User: What surface does this 89-residue minibinder cover on its target, a bacterial HicB-like antitoxin domain-containing protein?

Target: MGKYIFQAFLTPEDEGGYSVEFPDLPGCFSCGDTFHDAVAMGADAAKTYVASLLGRGETVPEPQHHSHPSGTDSVMVFFEADPTYIVEGAVISAAEASRRLGVSPGRITHMLDAGVLDGYREGRRTWVSVASIEKRLSETPKVGRPRKAQMA

Starting binder: SSLLDNFLTFVLHLKGDDVVVEFLDPGVDPEEQERFMRELSEEQRRELKELLEELERKMEEGPASEEDIERVFDEHKRRIREILERNMQ

Backbone model:
């Protein structure tokens, strides 16, 4: 797990909320409805960005301090990252999780709500952590009927 | 306090003349940290501001090696913890 510090700029948007960019991480952007949410989304974006670079064996840019543009806020973001964040950030749809675990999609939703699987909802989509699925697959299912038709 | 036990993702910045620390780890209660930040003394606020200014100067001096960044990270995290722990006595 590497340790990182990067400057971010937060720009208020006309429709409310903030957009976030990192001058030393080209293409790393996020947004949020409040200052706190934008900073939190920005930190997650930066963590993912750095983990992706590390996973591809690419050099992480050196952090610097820049004069921030008029009308923006400057923040210093501290975080830890390594390539496993991208691997652990690997998510699949609930439908794919259903196929891998051999259970109905409705059961996947129940398992997420019960904390048996890890995941999140983004808009209308439900995403399931691959790591939590792999943990379940390493355990022998105690009860259940196989569903042969799910392969199609 | 749970805020200070182990924080891995955080932000240090100025809002006006005031320094703000934002804890971003999962499960951190935003209302709890807002109360905590409001209760800081003027001395604590001054120390956090000096810490931020030190960080900015280090970053302005040019590119830092990965080892230098890790040292700065750990030093700032430790000093933030020490400053903030005074409210917990």
């Amino acid at each position: 797990m590497g340790k990182y510090i990067f400057q971010a700029f937060l720009t208020p948007e006309d429709e409310g909320g903030y957009s976030v960019e990192f001058p030393d991480l080209p293409g790393c952007f996020s947004c949020g409805d409040t200052f706190h949410d934008a900073v939190a989304m920005g930190a997650d974006a930066a963590k993912t960005y750095v983990a992706s670079l590390l996973g591809r064996g690419e050099t992480v840019p050196e952090p610097q301090h820049h004069s921030h543009p008029s009308g923006t806020d400057s923040v210093m973001v501290f975080f830890e990252a390594d390539p496993t964040y991208i691997v652990e950030g690997a998510v699949i749809s609930a439908a794919e999780a259903s196929r891998r675990l051999g259970v109905s999609p409705g059961r996947i939703t129940h398992m997420l709500d019960a904390g048996v699987l890890d995941g999140y909802r983004e808009g209308r989509r439900t995403w399931v952590s691959v790591a939590s699925i792999e943990k379940r697959l390493s355990e022998t299912p105690k009860v259940g009927r196989p569903r042969k038709a799910q392969m199609a | 306090s749970s805020l200070l036990d182990n924080f891995l993702t955080f932000v240090l910045h100025l809002k006006g003349d005031d320094v703000v620390v934002e804890f971003l780890d999962p499960g951190v209660d935003p209302e709890e940290q807002e109360r905590f930040m409001r209760e800081l003394s003027e001395e604590q606020r001054r120390e956090l501001k000096e810490l931020l200014e030190e960080l900015e100067r280090k970053m302005e001096e040019g590119p830092a090696s990965e080892e230098d960044i890790e040292r700065v990270f750990d030093e700032h995290k430790r000093r933030i913890r020490e400053i903030l722990e005074r409210n917990m006595q």

Advisor: It covers a largely hydrophobic patch of the target's strands, including Ile5, Met76 and Phe78. The binder's first strand pairs with the target backbone at Met76 and Phe78, while its second and third helices pack over the side chains and reach the target loop from Glu62 to His65. The binder also meets a target helix at Phe35, His36, Val39 and Ala40. All structures and binding outcomes here are computed predictions, not measurements.

User: In which direction does p.Glu22Asn move binding?

Advisor: In neither direction, by prediction. Glu22, on the binder's second strand, hydrogen-bonds to target His36, whereas asparagine only grazes target Phe35 and His36. That bond appears dispensable. The starting binder remains the current lead.

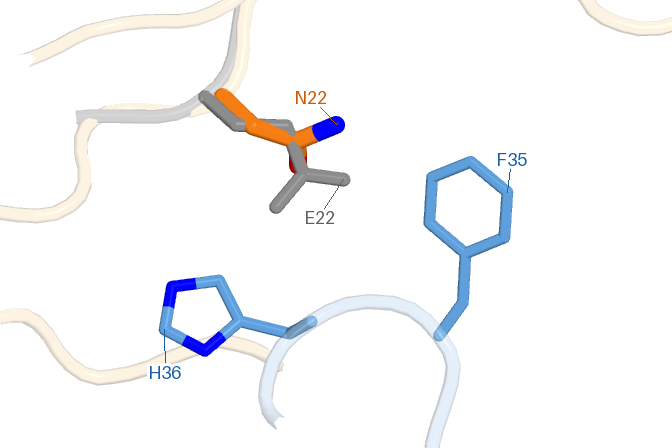
Binder p.Glu22Asn near target Phe35 and His36, with the old side chain gray, the new one orange and target residues blue. Each close-up shows one of several predicted models, with close polar atoms joined by dashes; the text goes by what most predictions agree on, which may be fewer bonds.

User: How does p.Leu12Lys affect the thermodynamic favourability of binding?

Advisor: Predicted favourability drops sharply, so the mutant is set aside. Leu12, on the binder's first strand, makes a backbone hydrogen bond with target Met76. With lysine, the binder cannot be placed reliably on the target. Lysine has the same backbone groups, so the likely problem is its charge in hydrophobic surroundings.

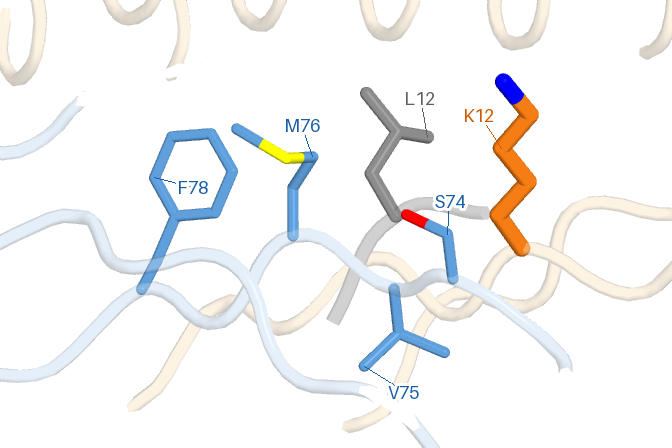
Binder p.Leu12Lys, overlaid on the earlier pose beside target Val75, Met76 and Phe78.

User: Is p.Phe73Tyr an improvement?

Advisor: No, modelled binding is neither better nor worse. On the binder's third helix, either ring rests against target Lys3, Ile5, Phe78 and Phe79. Hydrogen bonds appear elsewhere, from binder Thr9 to target Lys47 and between the backbones of binder Met59 and target His65, without evident benefit. Phe73 stays.

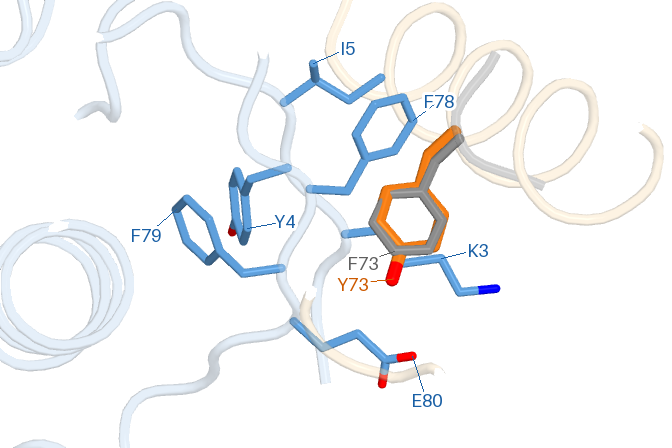
Binder p.Phe73Tyr among target Lys3, Ile5, Phe78 and Phe79.

User: Is p.Thr9Asp + p.Asp74Arg a stronger binder, a weaker one or no change?

Advisor: No change is predicted, and neither replacement is kept. At binder loop position 9, aspartate turns glancing contacts into a salt bridge with target Lys47, packing against Phe79 and a hydrogen bond to the Glu80 backbone. On the third helix, binder Arg74 still touches target Lys3 but loses aspartate's salt bridge. Gain and loss may cancel, or both may matter little.

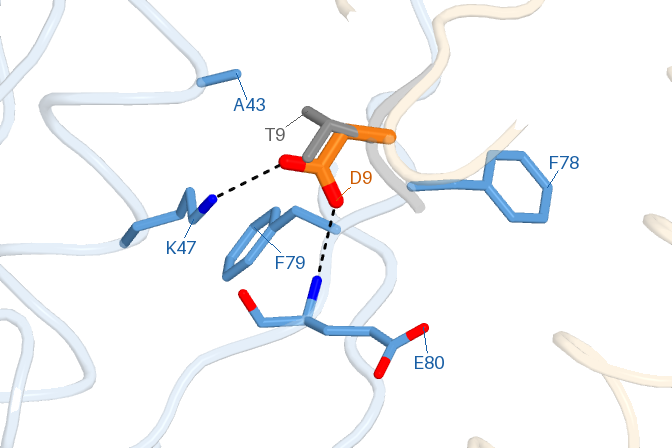
Binder p.Thr9Asp near target Lys47, Phe79 and Glu80.

User: Which way does binding go with p.Glu56Pro + p.Phe73Ile?

Advisor: Steeply downward in the prediction, so the current lead stands. Binder Glu56 normally lies against target His65, and binder Phe73 covers the patch around target Ile5 and Phe78. The mutant has no dependable bound arrangement. Proline may disrupt the second helix, and isoleucine may fill the ring's space poorly, but their effects cannot be separated.

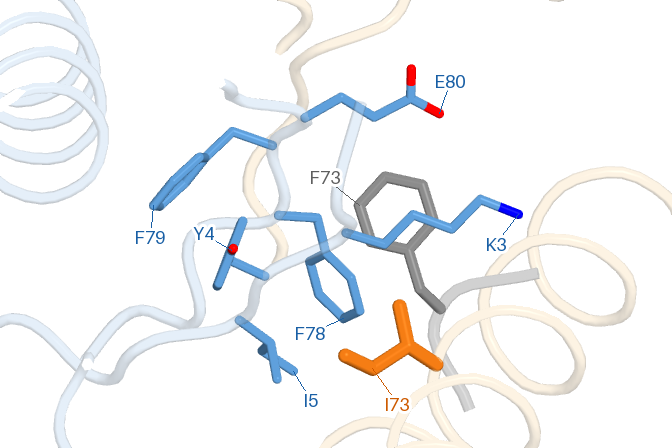
Binder p.Phe73Ile with target Lys3, Ile5, Phe78 and Phe79.

User: What happens to favourability with p.Ile69Tyr?

Advisor: It is computed to be unaffected. Ile69, on the binder's third helix, contacts target Pro63. Tyrosine also reaches target Tyr4 and Ile5 and hydrogen-bonds to the Ile5 backbone, but binder Val72 loses its own contact with Ile5. This looks like an even trade, and Ile69 stays.

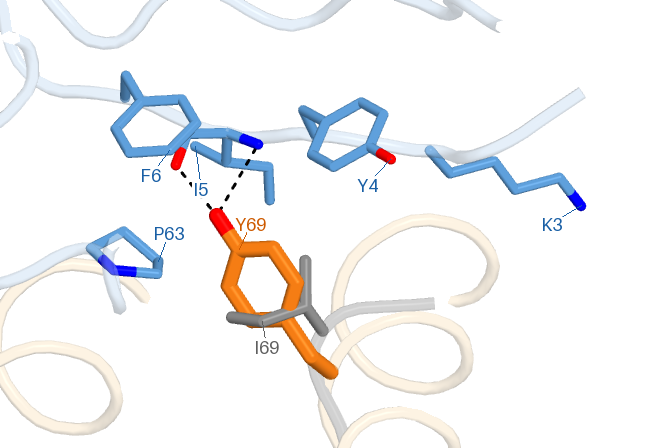
Binder p.Ile69Tyr beside target Tyr4, Ile5 and Pro63.

User: Does p.Thr9Val + p.Leu24Glu improve binding?

Advisor: No, it is a large predicted regression and is dropped. Binder position 9 only skims the target with either residue. Leu24, in a binder loop, sits against target Val39 and Ala40, while glutamate finds no lasting contact. Farther away, contacts with target Glu62 and Gln64 vanish and one with Glu80 appears. Offering a charge to a nonpolar patch is a plausible cause, although neither replacement is tested alone.

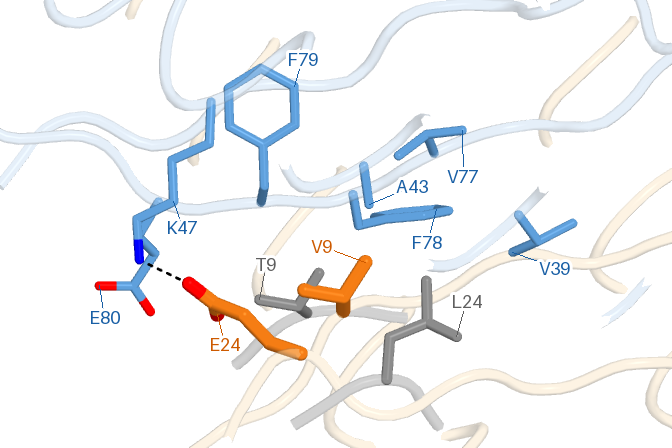
Binder p.Thr9Val + p.Leu24Glu with target Val39, Ala43, Val77 and Phe79.

User: Where does p.Glu60Asp fall: stronger, weaker or no change?

Advisor: Under no change, as modelled. On the binder's second helix, both acids touch and hydrogen-bond to target His65, so the shorter one seems to reach well enough. Binder Thr9 also picks up a hydrogen bond to target Lys47. Glu60 is retained.

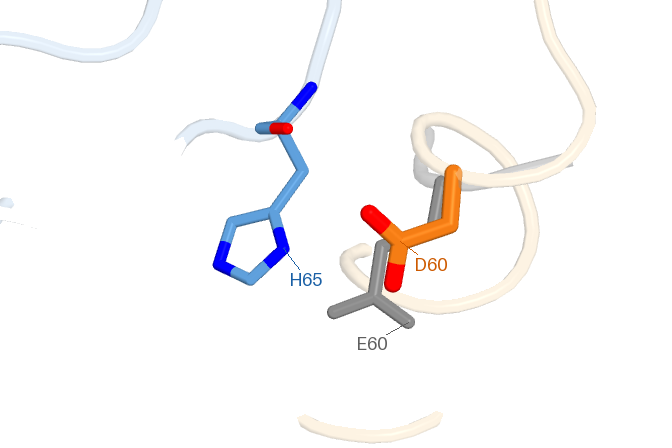
Binder p.Glu60Asp beside target His65.

User: In which direction does p.Leu8Thr + p.Pro30Leu shift binding?

Advisor: Upward: predicted binding improves, and this mutant becomes the current lead. Binder loop residue Leu8 only brushes target Phe78, Phe79 and Glu80, whereas threonine settles against Glu80. In the binder's first helix, Pro30 has no persistent contact, but leucine reaches target His36. Added packing or a steadier helix could explain the gain, though neither replacement can take the credit alone.

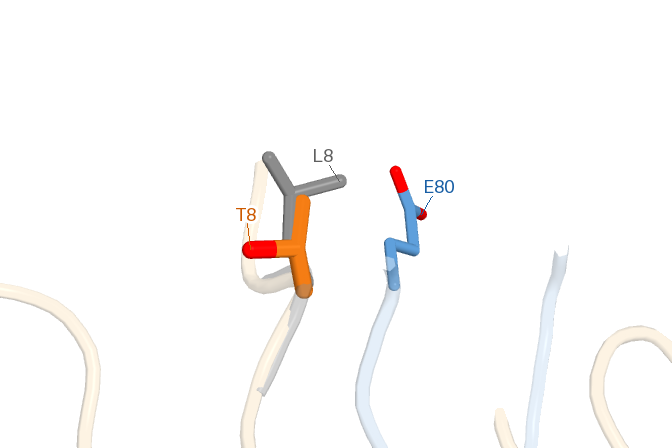
Binder p.Leu8Thr beside target Glu80.

User: How does favourability respond to p.Thr8Ala + p.Pro63His?

Advisor: It is predicted to stay level, so the current lead is unchanged. Binder Ala8 loosens the contact with target Glu80. In another binder loop, His63 makes a backbone hydrogen bond to target Glu62, which proline scarcely reaches. Either threonine's packing matters little or the new bond compensates.

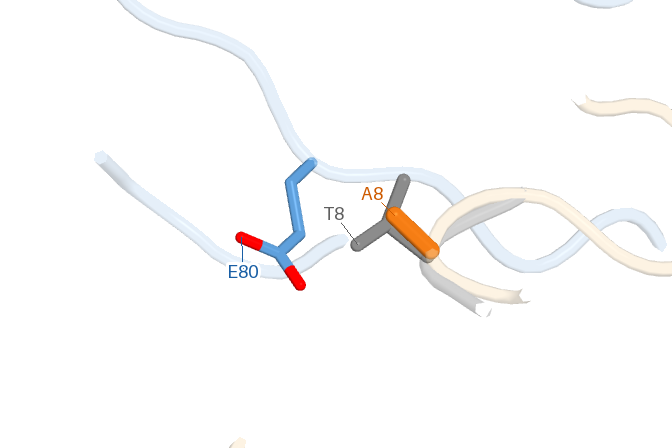
Binder p.Thr8Ala beside target Glu80.

User: Does p.Leu14Met represent an improvement?

Advisor: No, expected binding is about the same. Leu14, on the binder's first strand, only grazes target Ser74, and methionine makes no sustained contact. The position seems peripheral, and leucine stays.

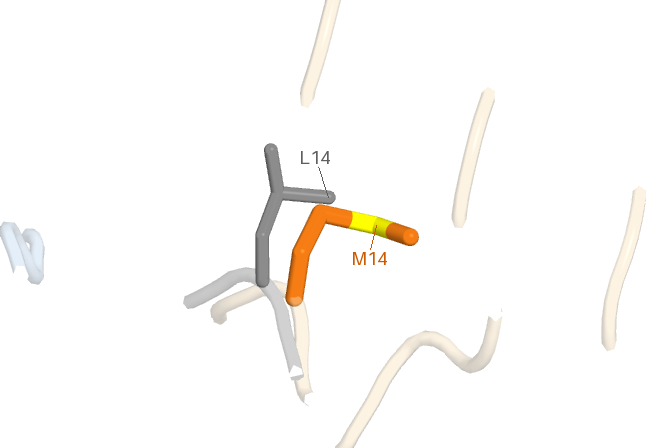
Binder p.Leu14Met, with no target residue near enough to draw.

User: Is p.Pro63Phe stronger, weaker or unchanged?

Advisor: It is a stronger binder by prediction and becomes the current lead. Binder Pro63 makes only faint contact with target Glu62, whereas phenylalanine lies against the target's own Pro63. Aromatic rings often pack well on proline, so better nonpolar coverage of this target loop is a reasonable explanation.

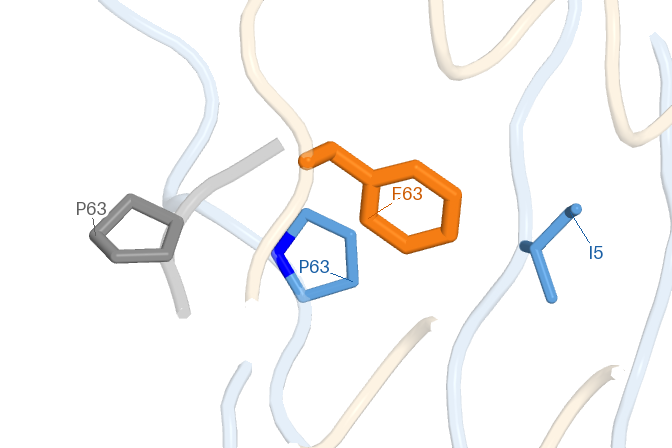
Binder p.Pro63Phe near target Ile5 and Pro63, with the old binder overlaid on the new pose.

User: Which way does p.Phe10Leu + p.Val72Met take binding?

Advisor: Downward: modelled binding deteriorates, and neither replacement is kept. On the binder's first strand, Leu10 preserves phenylalanine's backbone hydrogen bond and packing with target Phe78. On the third helix, Met72 touches target Ile5 as valine does, and binder Phe73 gains contact with target Glu80. These contacts do not explain the decline or show which replacement causes it.

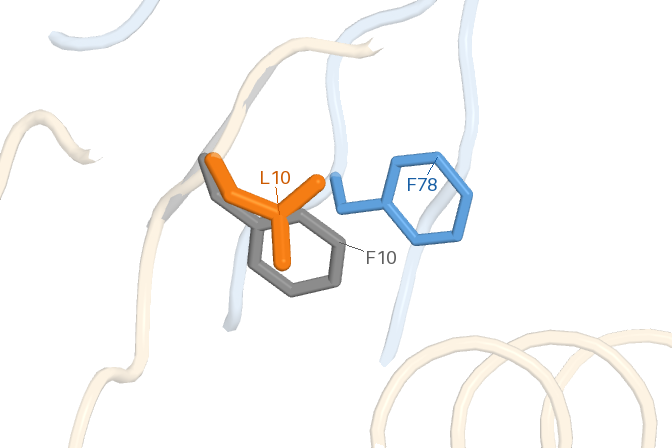
Binder p.Phe10Leu beside target Phe78.

User: Does p.Phe63Met alter the favourability of binding?

Advisor: Not appreciably in the prediction. Methionine keeps the packing against target Pro63 and adds a backbone hydrogen bond to target Glu62, while binder Ile69 reaches target Tyr4. This suggests that a sizeable nonpolar side chain suffices here, aromatic or not. Binder Phe63 stays.

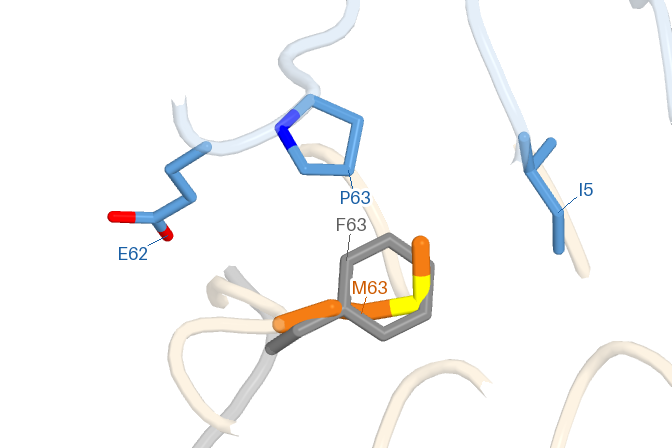
Binder p.Phe63Met near target Ile5, Glu62 and Pro63.

User: Is p.Val11Ala an improvement?

Advisor: Yes, a predicted improvement, making this the current lead. Val11, on the binder's first strand, touches target Val39, Val75 and Val77. Alanine keeps only Val77, while binder Thr9 gains packing against target Phe79. The smaller side chain may let the paired strands settle more comfortably, although the contacts alone do not establish that.

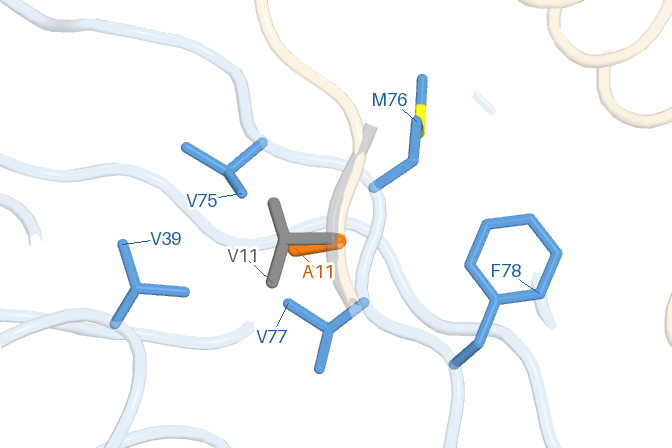
Binder p.Val11Ala among target Val39, Val75 and Val77.

User: How does p.Glu56Gln sort: stronger, weaker or no change?

Advisor: No change is expected. Both residues lean on target His65 from the binder's second helix, so the negative charge appears unnecessary. Glu56 remains.

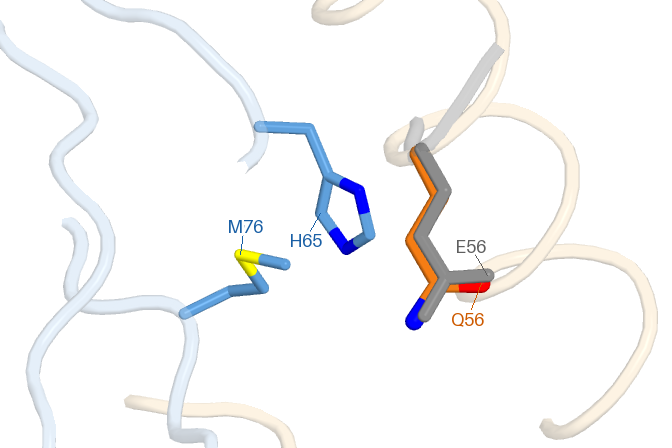
Binder p.Glu56Gln near target His65 and Met76.

User: Does binding move up or down with p.His13Trp + p.Glu56His?

Advisor: It shows no computed shift, and neither replacement is kept. On the binder's first strand, Trp13 retains histidine's contacts with target Phe35 and Val75 and adds Asp73. Binder His56 keeps target His65 and adds Met76. Touching more of the target brings no apparent advantage here.

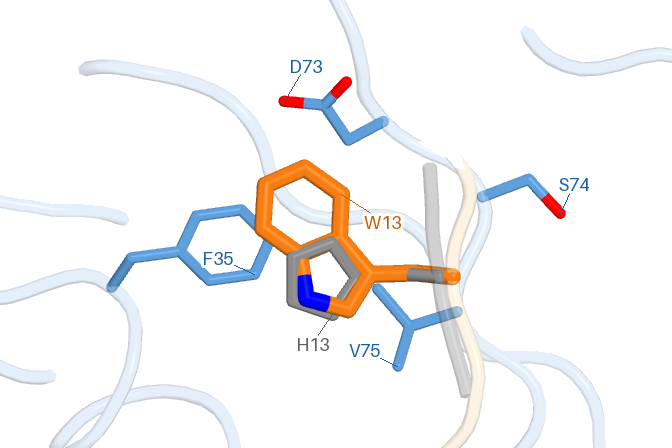
Binder p.His13Trp near target Phe35, Asp73 and Val75.

User: How is favourability affected by p.Glu70Ala?

Advisor: It is essentially unaffected, as modelled. Glu70, on the binder's third helix, forms a salt bridge with target Lys3. Alanine loses the bridge but still touches Lys3, and binder Ile69 gains contact with target Tyr4. The bridge seems expendable, perhaps because binder Asp74 is also available to that lysine. Glu70 stays.

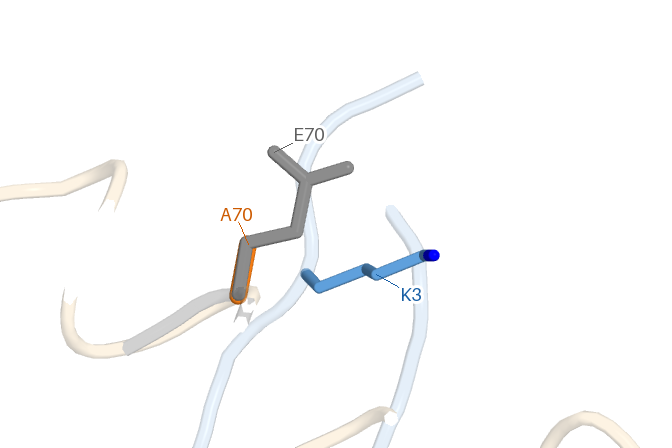
Binder p.Glu70Ala beside target Lys3.

User: Which design is best overall?

Advisor: The one carrying p.Leu8Thr + p.Val11Ala + p.Pro30Leu + p.Pro63Phe. Its predicted binding is far better than the starting binder's, and its interface is modelled with confidence.

Its sequence: SSLLDNFTTFALHLKGDDVVVEFLDPGVDLEEQERFMRELSEEQRRELKELLEELERKMEEGFASEEDIERVFDEHKRRIREILERNMQ

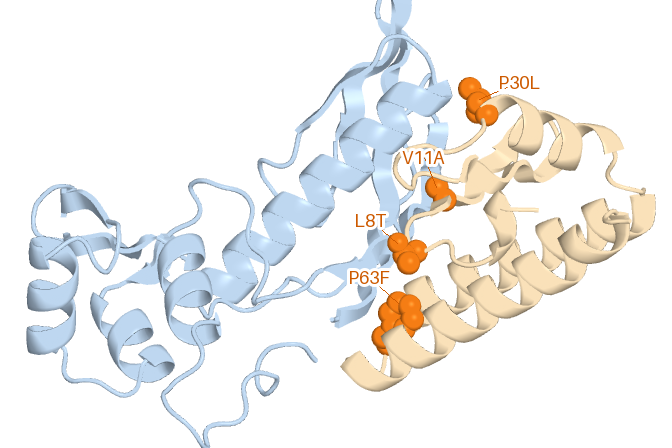
The whole final complex, with the target pale blue, the binder pale orange and side chains that differ from the start as orange spheres.

User: What does this target want from a binder?

Advisor: The predictions favour a paired strand surrounded by nonpolar packing. Binder Phe10 and Leu12 bond to the backbone of target Phe78 and Met76, with small alanine preferred to valine between them. Binder Leu55, Met59, Val72 and an aromatic residue at 73 cover the patch formed by target Ile5, Met76 and Phe78. Phenylalanine or methionine at binder position 63 suits target Pro63. Binder Leu24 and Leu30 cover the target helix, though Leu30's benefit is seen only alongside Thr8.

Polar contacts look more negotiable: binder positions 22, 56, 60 and 70 each tolerate a replacement, and extra hydrogen bonds do not reliably improve predicted binding. The clearest thing to avoid is lysine at binder position 12. From paired replacements only, the predictions also caution against Glu24 with Val9, Pro56 with Ile73, and Leu10 with Met72 in the binder.